# Mutating a minibinder against endoribonuclease YbeY

The target is bacterial endoribonuclease YbeY: MITINVEQSVLKDEQKLPKDLIMHVQEAVNGTVPMKKDGVIEVAFVSEAHIQRLNRTHRGKDTITDVLSFEYPDQKDIIGDVAICYNQAKRQAQEGILKEVVDLLVHGILHVLGYDHEKSGQDKLMFSLQDKIVDLLL

The starting minibinder is: MLNLTEEQIDKAIKIIPLLILLYAIYKEEEEEEEEEEESEEKKESKQRILNRIKENEDEIKEVLKQ

Here is the predicted structure of the unmutated complex.
Amino acid sequence: MITINVEQSVLKDEQKLPKDLIMHVQEAVNGTVPMKKDGVIEVAFVSEAHIQRLNRTHRGKDTITDVLSFEYPDQKDIIGDVAICYNQAKRQAQEGILKEVVDLLVHGILHVLGYDHEKSGQDKLMFSLQDKIVDLLL
Amino acid sequence: MLNLTEEQIDKAIKIIPLLILLYAIYKEEEEEEEEEEESEEKKESKQRILNRIKENEDEIKEVLKQ
């Protein structure tokens, strides 16, 4: 069972995810994903410069990206982090910013939980879970 | 509590990346602004981040020695 904490103070009030939506994401993940881990996932919205810094230090890429996830397999209480760049999400959104942010959030959470769409055979499972969860929320 | 240089931030980010970055952002905000009223949500987030950093303090200090 996971708990999701979201740090979004960098966002304007109209950009922030409502608290009830964040709780629904947490409930949908807990109800849909076969859990191997219990703990907290820390999510934060960050600036373009800050996500670029994270991308550079961890992936060797000095570029802005939309979402980064970090697993903490050796820690008991925190299982991972998700960083989301709202401005990049806004640039790439096709069905509205809310849908895009929720897609990125769920995608990042699934990565923290050990799903990886770049490995053969896991891409269908991860996207299936992501679609199922997002359909419950929107 | 840890006061980190930019170089130390880049080293510590390898342990708990997002939380170290958020801590550095919060420290810059405190240094640049007088006390403003913060939302309850932001206060709670700061405390969670401080707790996570404290839980990793020994590992962070070890990395910073290198």

All structures here come from models, and each effect on binding is predicted from them rather than measured.

## Round 1: I to V at position 15, I to L at position 16

The pair of mutations is predicted to be beneficial and becomes the parent. Binder V15 only grazes target Y72 and binder L16 rests against it, much as the isoleucines do. Elsewhere, binder R52 loses touch with target I78. These contacts do not explain the gain, and neither mutation can be credited alone.

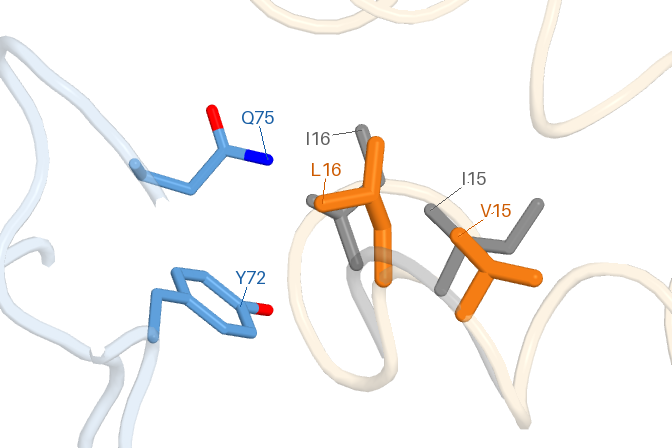
I to V at position 15 and I to L at position 16, with old side chains gray, new ones orange, and target Y72 and Q75 blue. The close-ups each come from a single predicted structure, whose polar contacts are dashed; the discussion ignores those that don't recur across predictions.

## Round 2: L to M at position 18

Computed binding goes down with methionine, so the parent stays. Binder L18 lies against target V43, A44 and D81, with a backbone hydrogen bond to D81. M18 keeps all this and also reaches target E42, V82 and A83. Despite that wider reach, the longer, more flexible chain may fit less well than branched leucine.

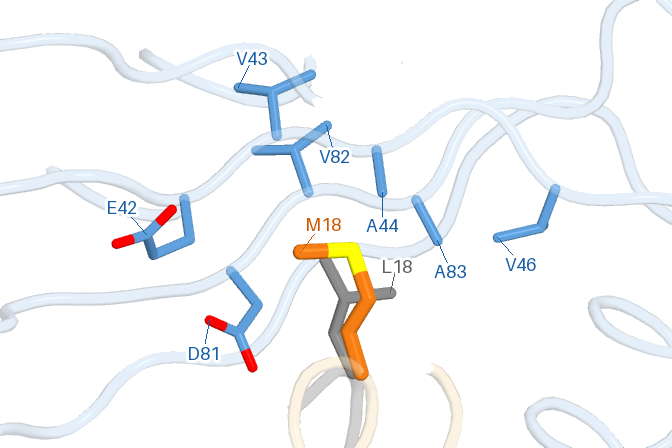
L to M at position 18, among target E42, V43, A44, D81, V82 and A83.

## Round 3: L to F at position 16, R to E at position 48

This variant comes out behind in the prediction and is dropped. Binder R48 lies along target N5 and forms a salt bridge with target E42, whereas E48 puts like charges together. Binder F16 only brushes target Y72 and Q75, and binder N56 loses its hydrogen bond to Q75. Some packing is gained elsewhere. Charge repulsion is a plausible cause, though looser contact at position 16 may contribute.

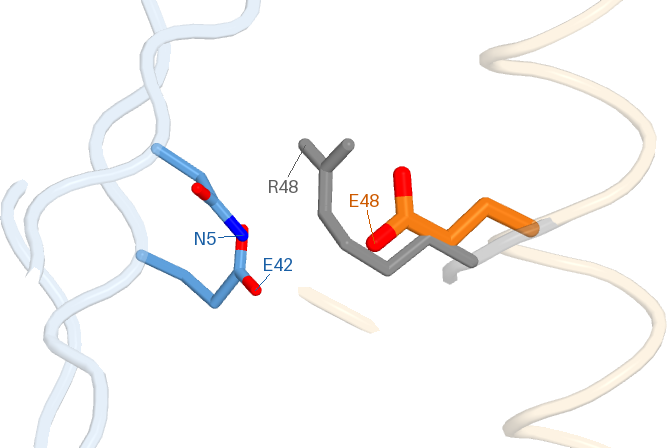
R to E at position 48, beside target N5 and E42.

## Round 4: I to D at position 9, D to W at position 10

Predicted affinity decreases sharply, and both mutations are discarded. In the parent, binder I9 skims target R53, while binder D10 forms a salt bridge with R53 and leans on target T57. The variant cannot be placed reliably, so its contacts are unknown. Trading the bridging acid for a bulky ring could hurt, as could adding a charge at position 9.

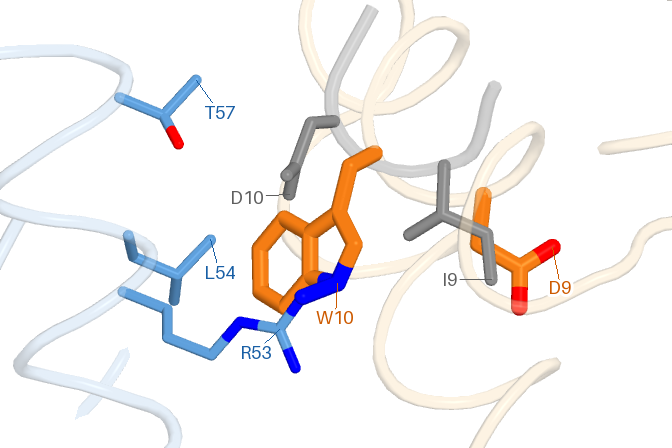
I to D at position 9 and D to W at position 10, with target R53, L54 and T57.

## Round 5: L to A at position 19

The alanine variant comes out ahead in the prediction and is the new parent. Binder L19 sits against target E42, while A19 just touches target D81. Binder R52 switches its salt bridge from target E42 to D81 and regains target I78, and binder I9 settles against target R53. Binder L18 loses target V43 and its backbone hydrogen bond to D81. Removing a greasy side chain beside target acids may let the neighbours arrange themselves better.

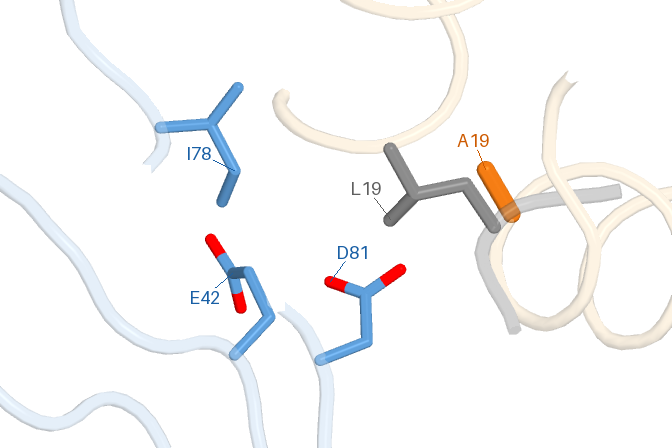
L to A at position 19, near target E42, I78 and D81.

## Round 6: Y to F at position 26, S to A at position 45, E to A at position 55

Computed binding goes up, and all three mutations are carried forward. Binder Y26 hydrogen-bonds to target E7, whereas F26, lacking the hydroxyl, lays its ring against that residue. Binder position 45 stays in marginal contact with E7, and position 55 has no consistent partner before or after. The hydrogen bond appears dispensable, but the source of the gain is unresolved.

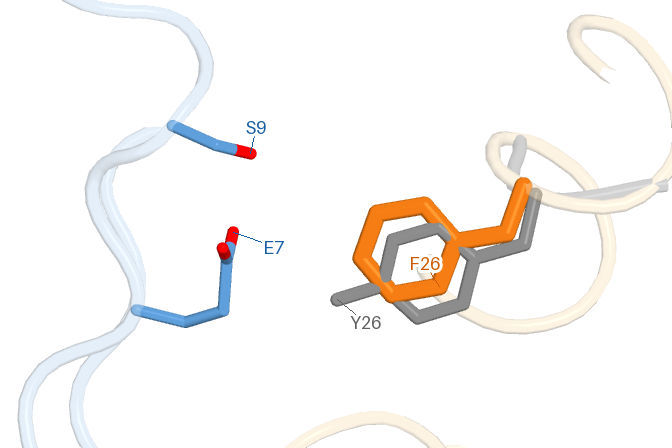
Y to F at position 26, beside target E7 and S9.

## Round 7: I to L at position 13, K to W at position 42

Together these mutations are predicted to be strongly deleterious, and neither is kept. Binder I13 lightly touches target R53, L54, T57 and H58, while L13 presses on R53 and makes a backbone hydrogen bond with H58. Binder K42 meets target S9, but W42 lies on target E7, which binder F26 no longer contacts. The large indole may displace F26, although position 13 could also be responsible.

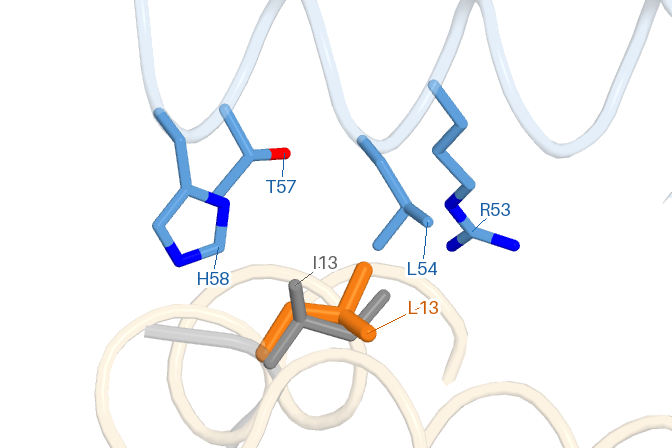
I to L at position 13, with target R53, L54, T57 and H58.

## Round 8: I to V at position 9

The mutation is predicted to be neutral, and the parent keeps isoleucine. Both binder side chains rest against target R53, which suggests that this contact does not need isoleucine's extra carbon.

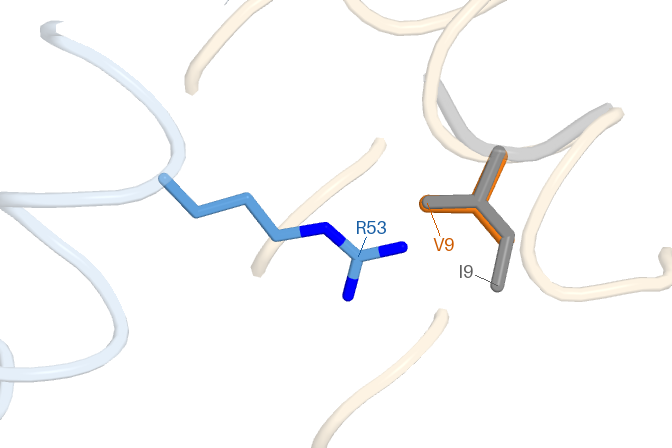
I to V at position 9, next to target R53.

## Round 9: L to V at position 21, E to Y at position 41

The variant comes out far behind in the prediction, so the parent stands. Binder V21 contacts target H50 and L54, as L21 does. Binder E41 lies against target K19 in a salt bridge, which Y41 exchanges for a hydrogen bond to the backbone of target V6. Losing the charge pair is a reasonable explanation, but the shorter valine, which is less suited to helices, may share the cost.

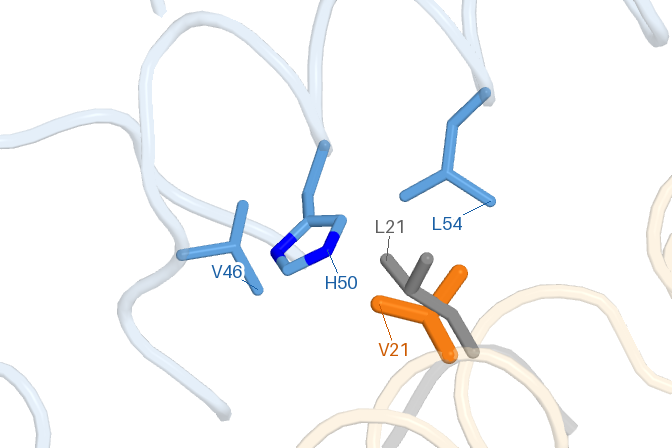
L to V at position 21, facing target V46, H50 and L54.

## Round 10: P to L at position 17

With leucine here, computed binding goes down steeply, and proline is retained. Binder P17 starts the second helix and nestles against target F70 and Y72. The variant has no dependable modelled position on the target. Proline's compact ring probably suits this aromatic surface, and its rigid backbone may set the turn into the helix.

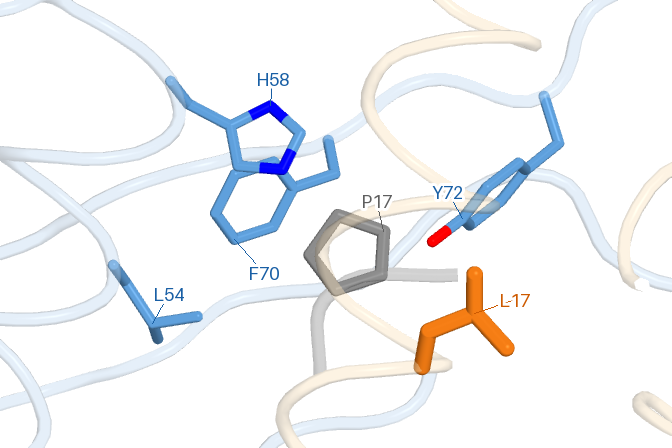
P to L at position 17, with the variant overlaid on the parent's pose near target H58, F70 and Y72.

## Round 11: E to K at position 28, E to G at position 33

Predicted affinity increases, making this variant the parent. Binder position 28 is in the second helix and position 33 is in a loop, and neither holds a lasting target contact before or after. The contacts therefore offer no explanation. Reduced repulsion within a glutamate-rich stretch, or a more flexible loop, is only a conjecture.

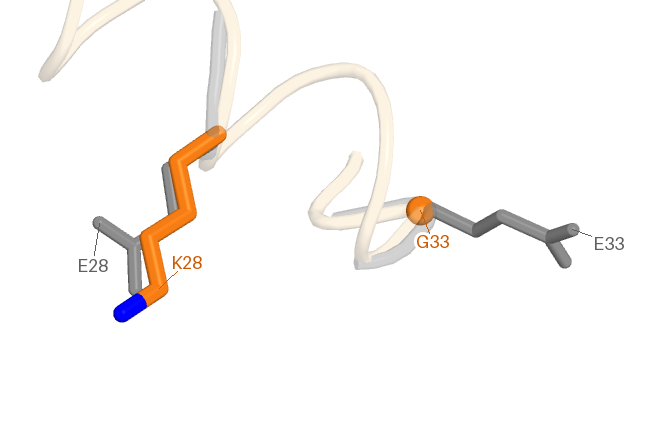
E to K at position 28 and E to G at position 33, with no target residue near enough to draw.

## Round 12: L to K at position 18

Lysine is predicted to be highly deleterious and is not adopted. Binder L18 contacts target A44 and D81, and K18 adds target E42, V82 and A83, plus a salt bridge with D81. However, binder I9, D10 and L22 lose their packing against target R53, T57 and A44, respectively. As with methionine, a longer chain seems to fit poorly, and partly burying a charge may cost more than the bridge returns.

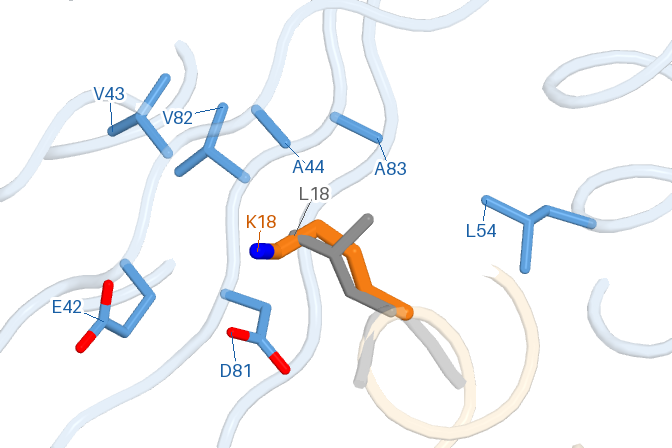
L to K at position 18, among target E42, A44, D81, V82 and A83.

## Round 13: I to V at position 9

On the current parent, this mutation leaves predicted affinity essentially unchanged, and isoleucine stays. Binder V9 preserves the contact with target R53, in agreement with round 8.

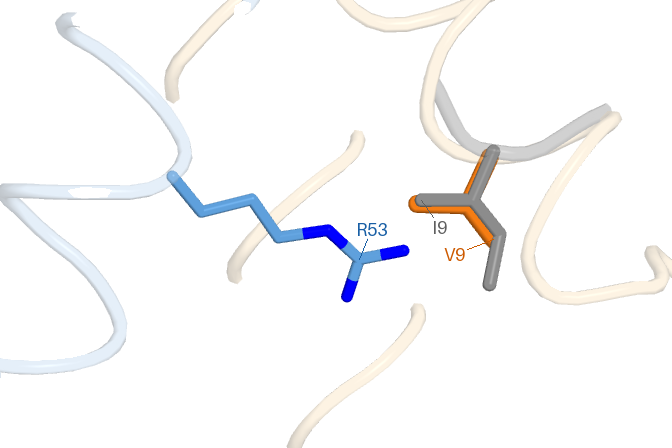
I to V at position 9, alongside target R53.

## Round 14: E to Q at position 6, R to Y at position 48

Computed binding goes down by a wide margin, and the pair is rejected. In the parent, binder E6 holds target R53 through a salt bridge and a backbone hydrogen bond, while binder R48 contacts target N5 and pairs with target E42. No reliable arrangement emerges for the variant. Both replacements are uncharged, so lost salt bridges are a likely cause, though their shares cannot be separated.

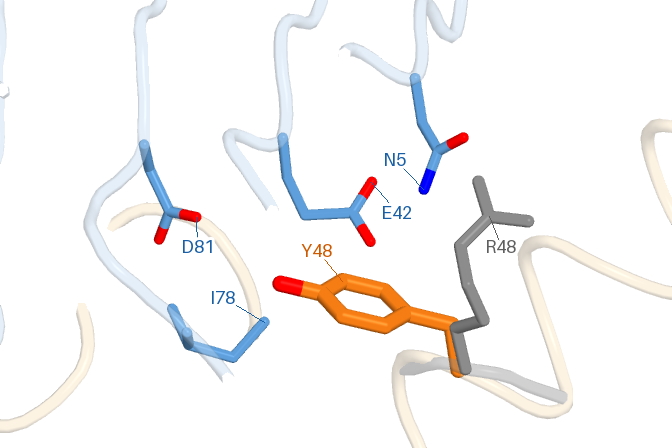
R to Y at position 48, with the variant superimposed on the parent's pose near target N5, E42, I78 and D81.

## Round 15: E to G at position 37

Glycine comes out about level in the prediction and is not carried forward. This binder loop position makes no persistent target contact with either residue, which is consistent with the lack of effect.

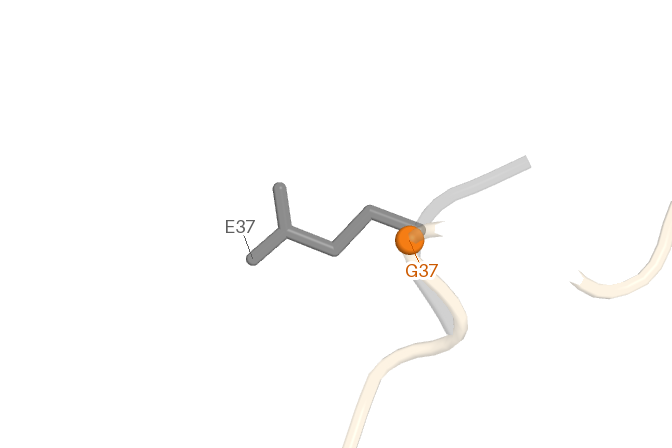
E to G at position 37, with no target residue within drawing range.

## Round 16: Q to E at position 8, I to V at position 49, E to K at position 57

The combination is predicted to be neutral, leaving the parent in place. Binder position 8 is in the first helix, and positions 49 and 57 are in the third. None engages the target consistently in either design.

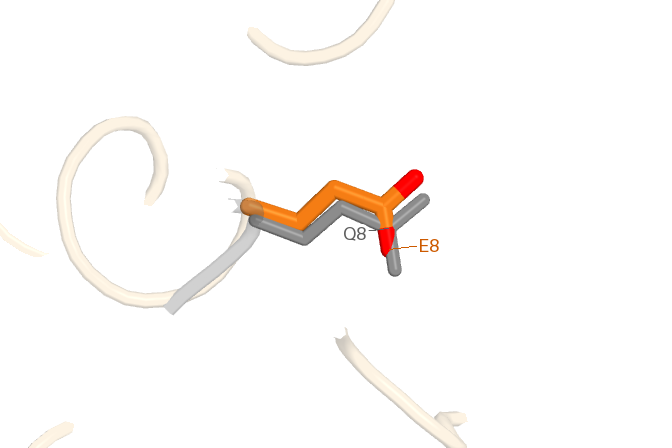
Q to E at position 8, with no target residue close enough to show.

## The final design

The best design is the parent from round 11: MLNLTEEQIDKAIKVLPLAILLYAIFKKEEEEGEEEEESEEKKEAKQRILNRIKANEDEIKEVLKQ

It comes out far ahead of the start in the prediction, with a confidently modelled interface. It carries V15 and L16 from round 1, A19 from round 5, F26, A45 and A55 from round 6, and K28 and G33 from round 11.

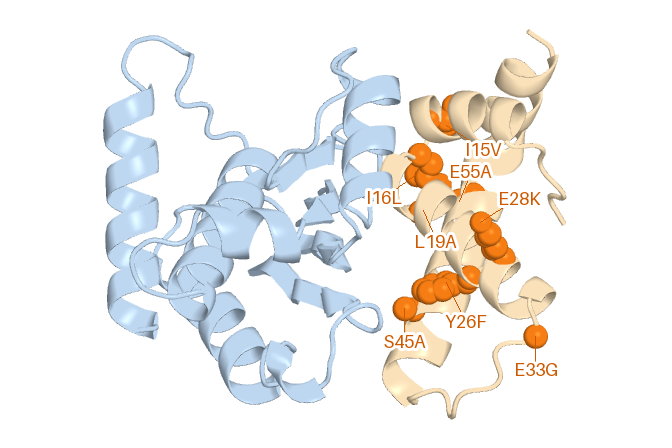
The whole final complex, with the target pale blue, the binder pale orange and the side chains that differ from the start as orange spheres.

## What the predictions favor against YbeY

At the centre, the predictions favor compact nonpolar side chains: binder P17 against target H58, F70 and Y72, and binder L18 against target A44 and D81. Single mutations support both, and also favor small alanine over leucine at binder position 19. Around them, binder L16 meets target Y72, binder I13, L21 and I25 cover target H50 and L54, and binder L22 and F26 meet target A44 and E7, respectively. Binder position 9 accepts isoleucine or valine.

Around this centre, the favored designs match the target's charges. Binder acids E6 and D10 pair with target R53, and binder E41 with target K19. Binder arginines R48 and R52 pair with target E42 and D81, respectively. Every variant replacing binder E6, D10, E41 or R48 has lower predicted affinity, although each also carries another mutation.

The predictions argue against leucine in place of binder P17, long flexible chains at position 18 and, less certainly, an acid facing target E42 or a bulky ring at binder position 42. Added contacts alone do not ensure better computed binding, which appears to depend more on a compact nonpolar fit bordered by complementary charges.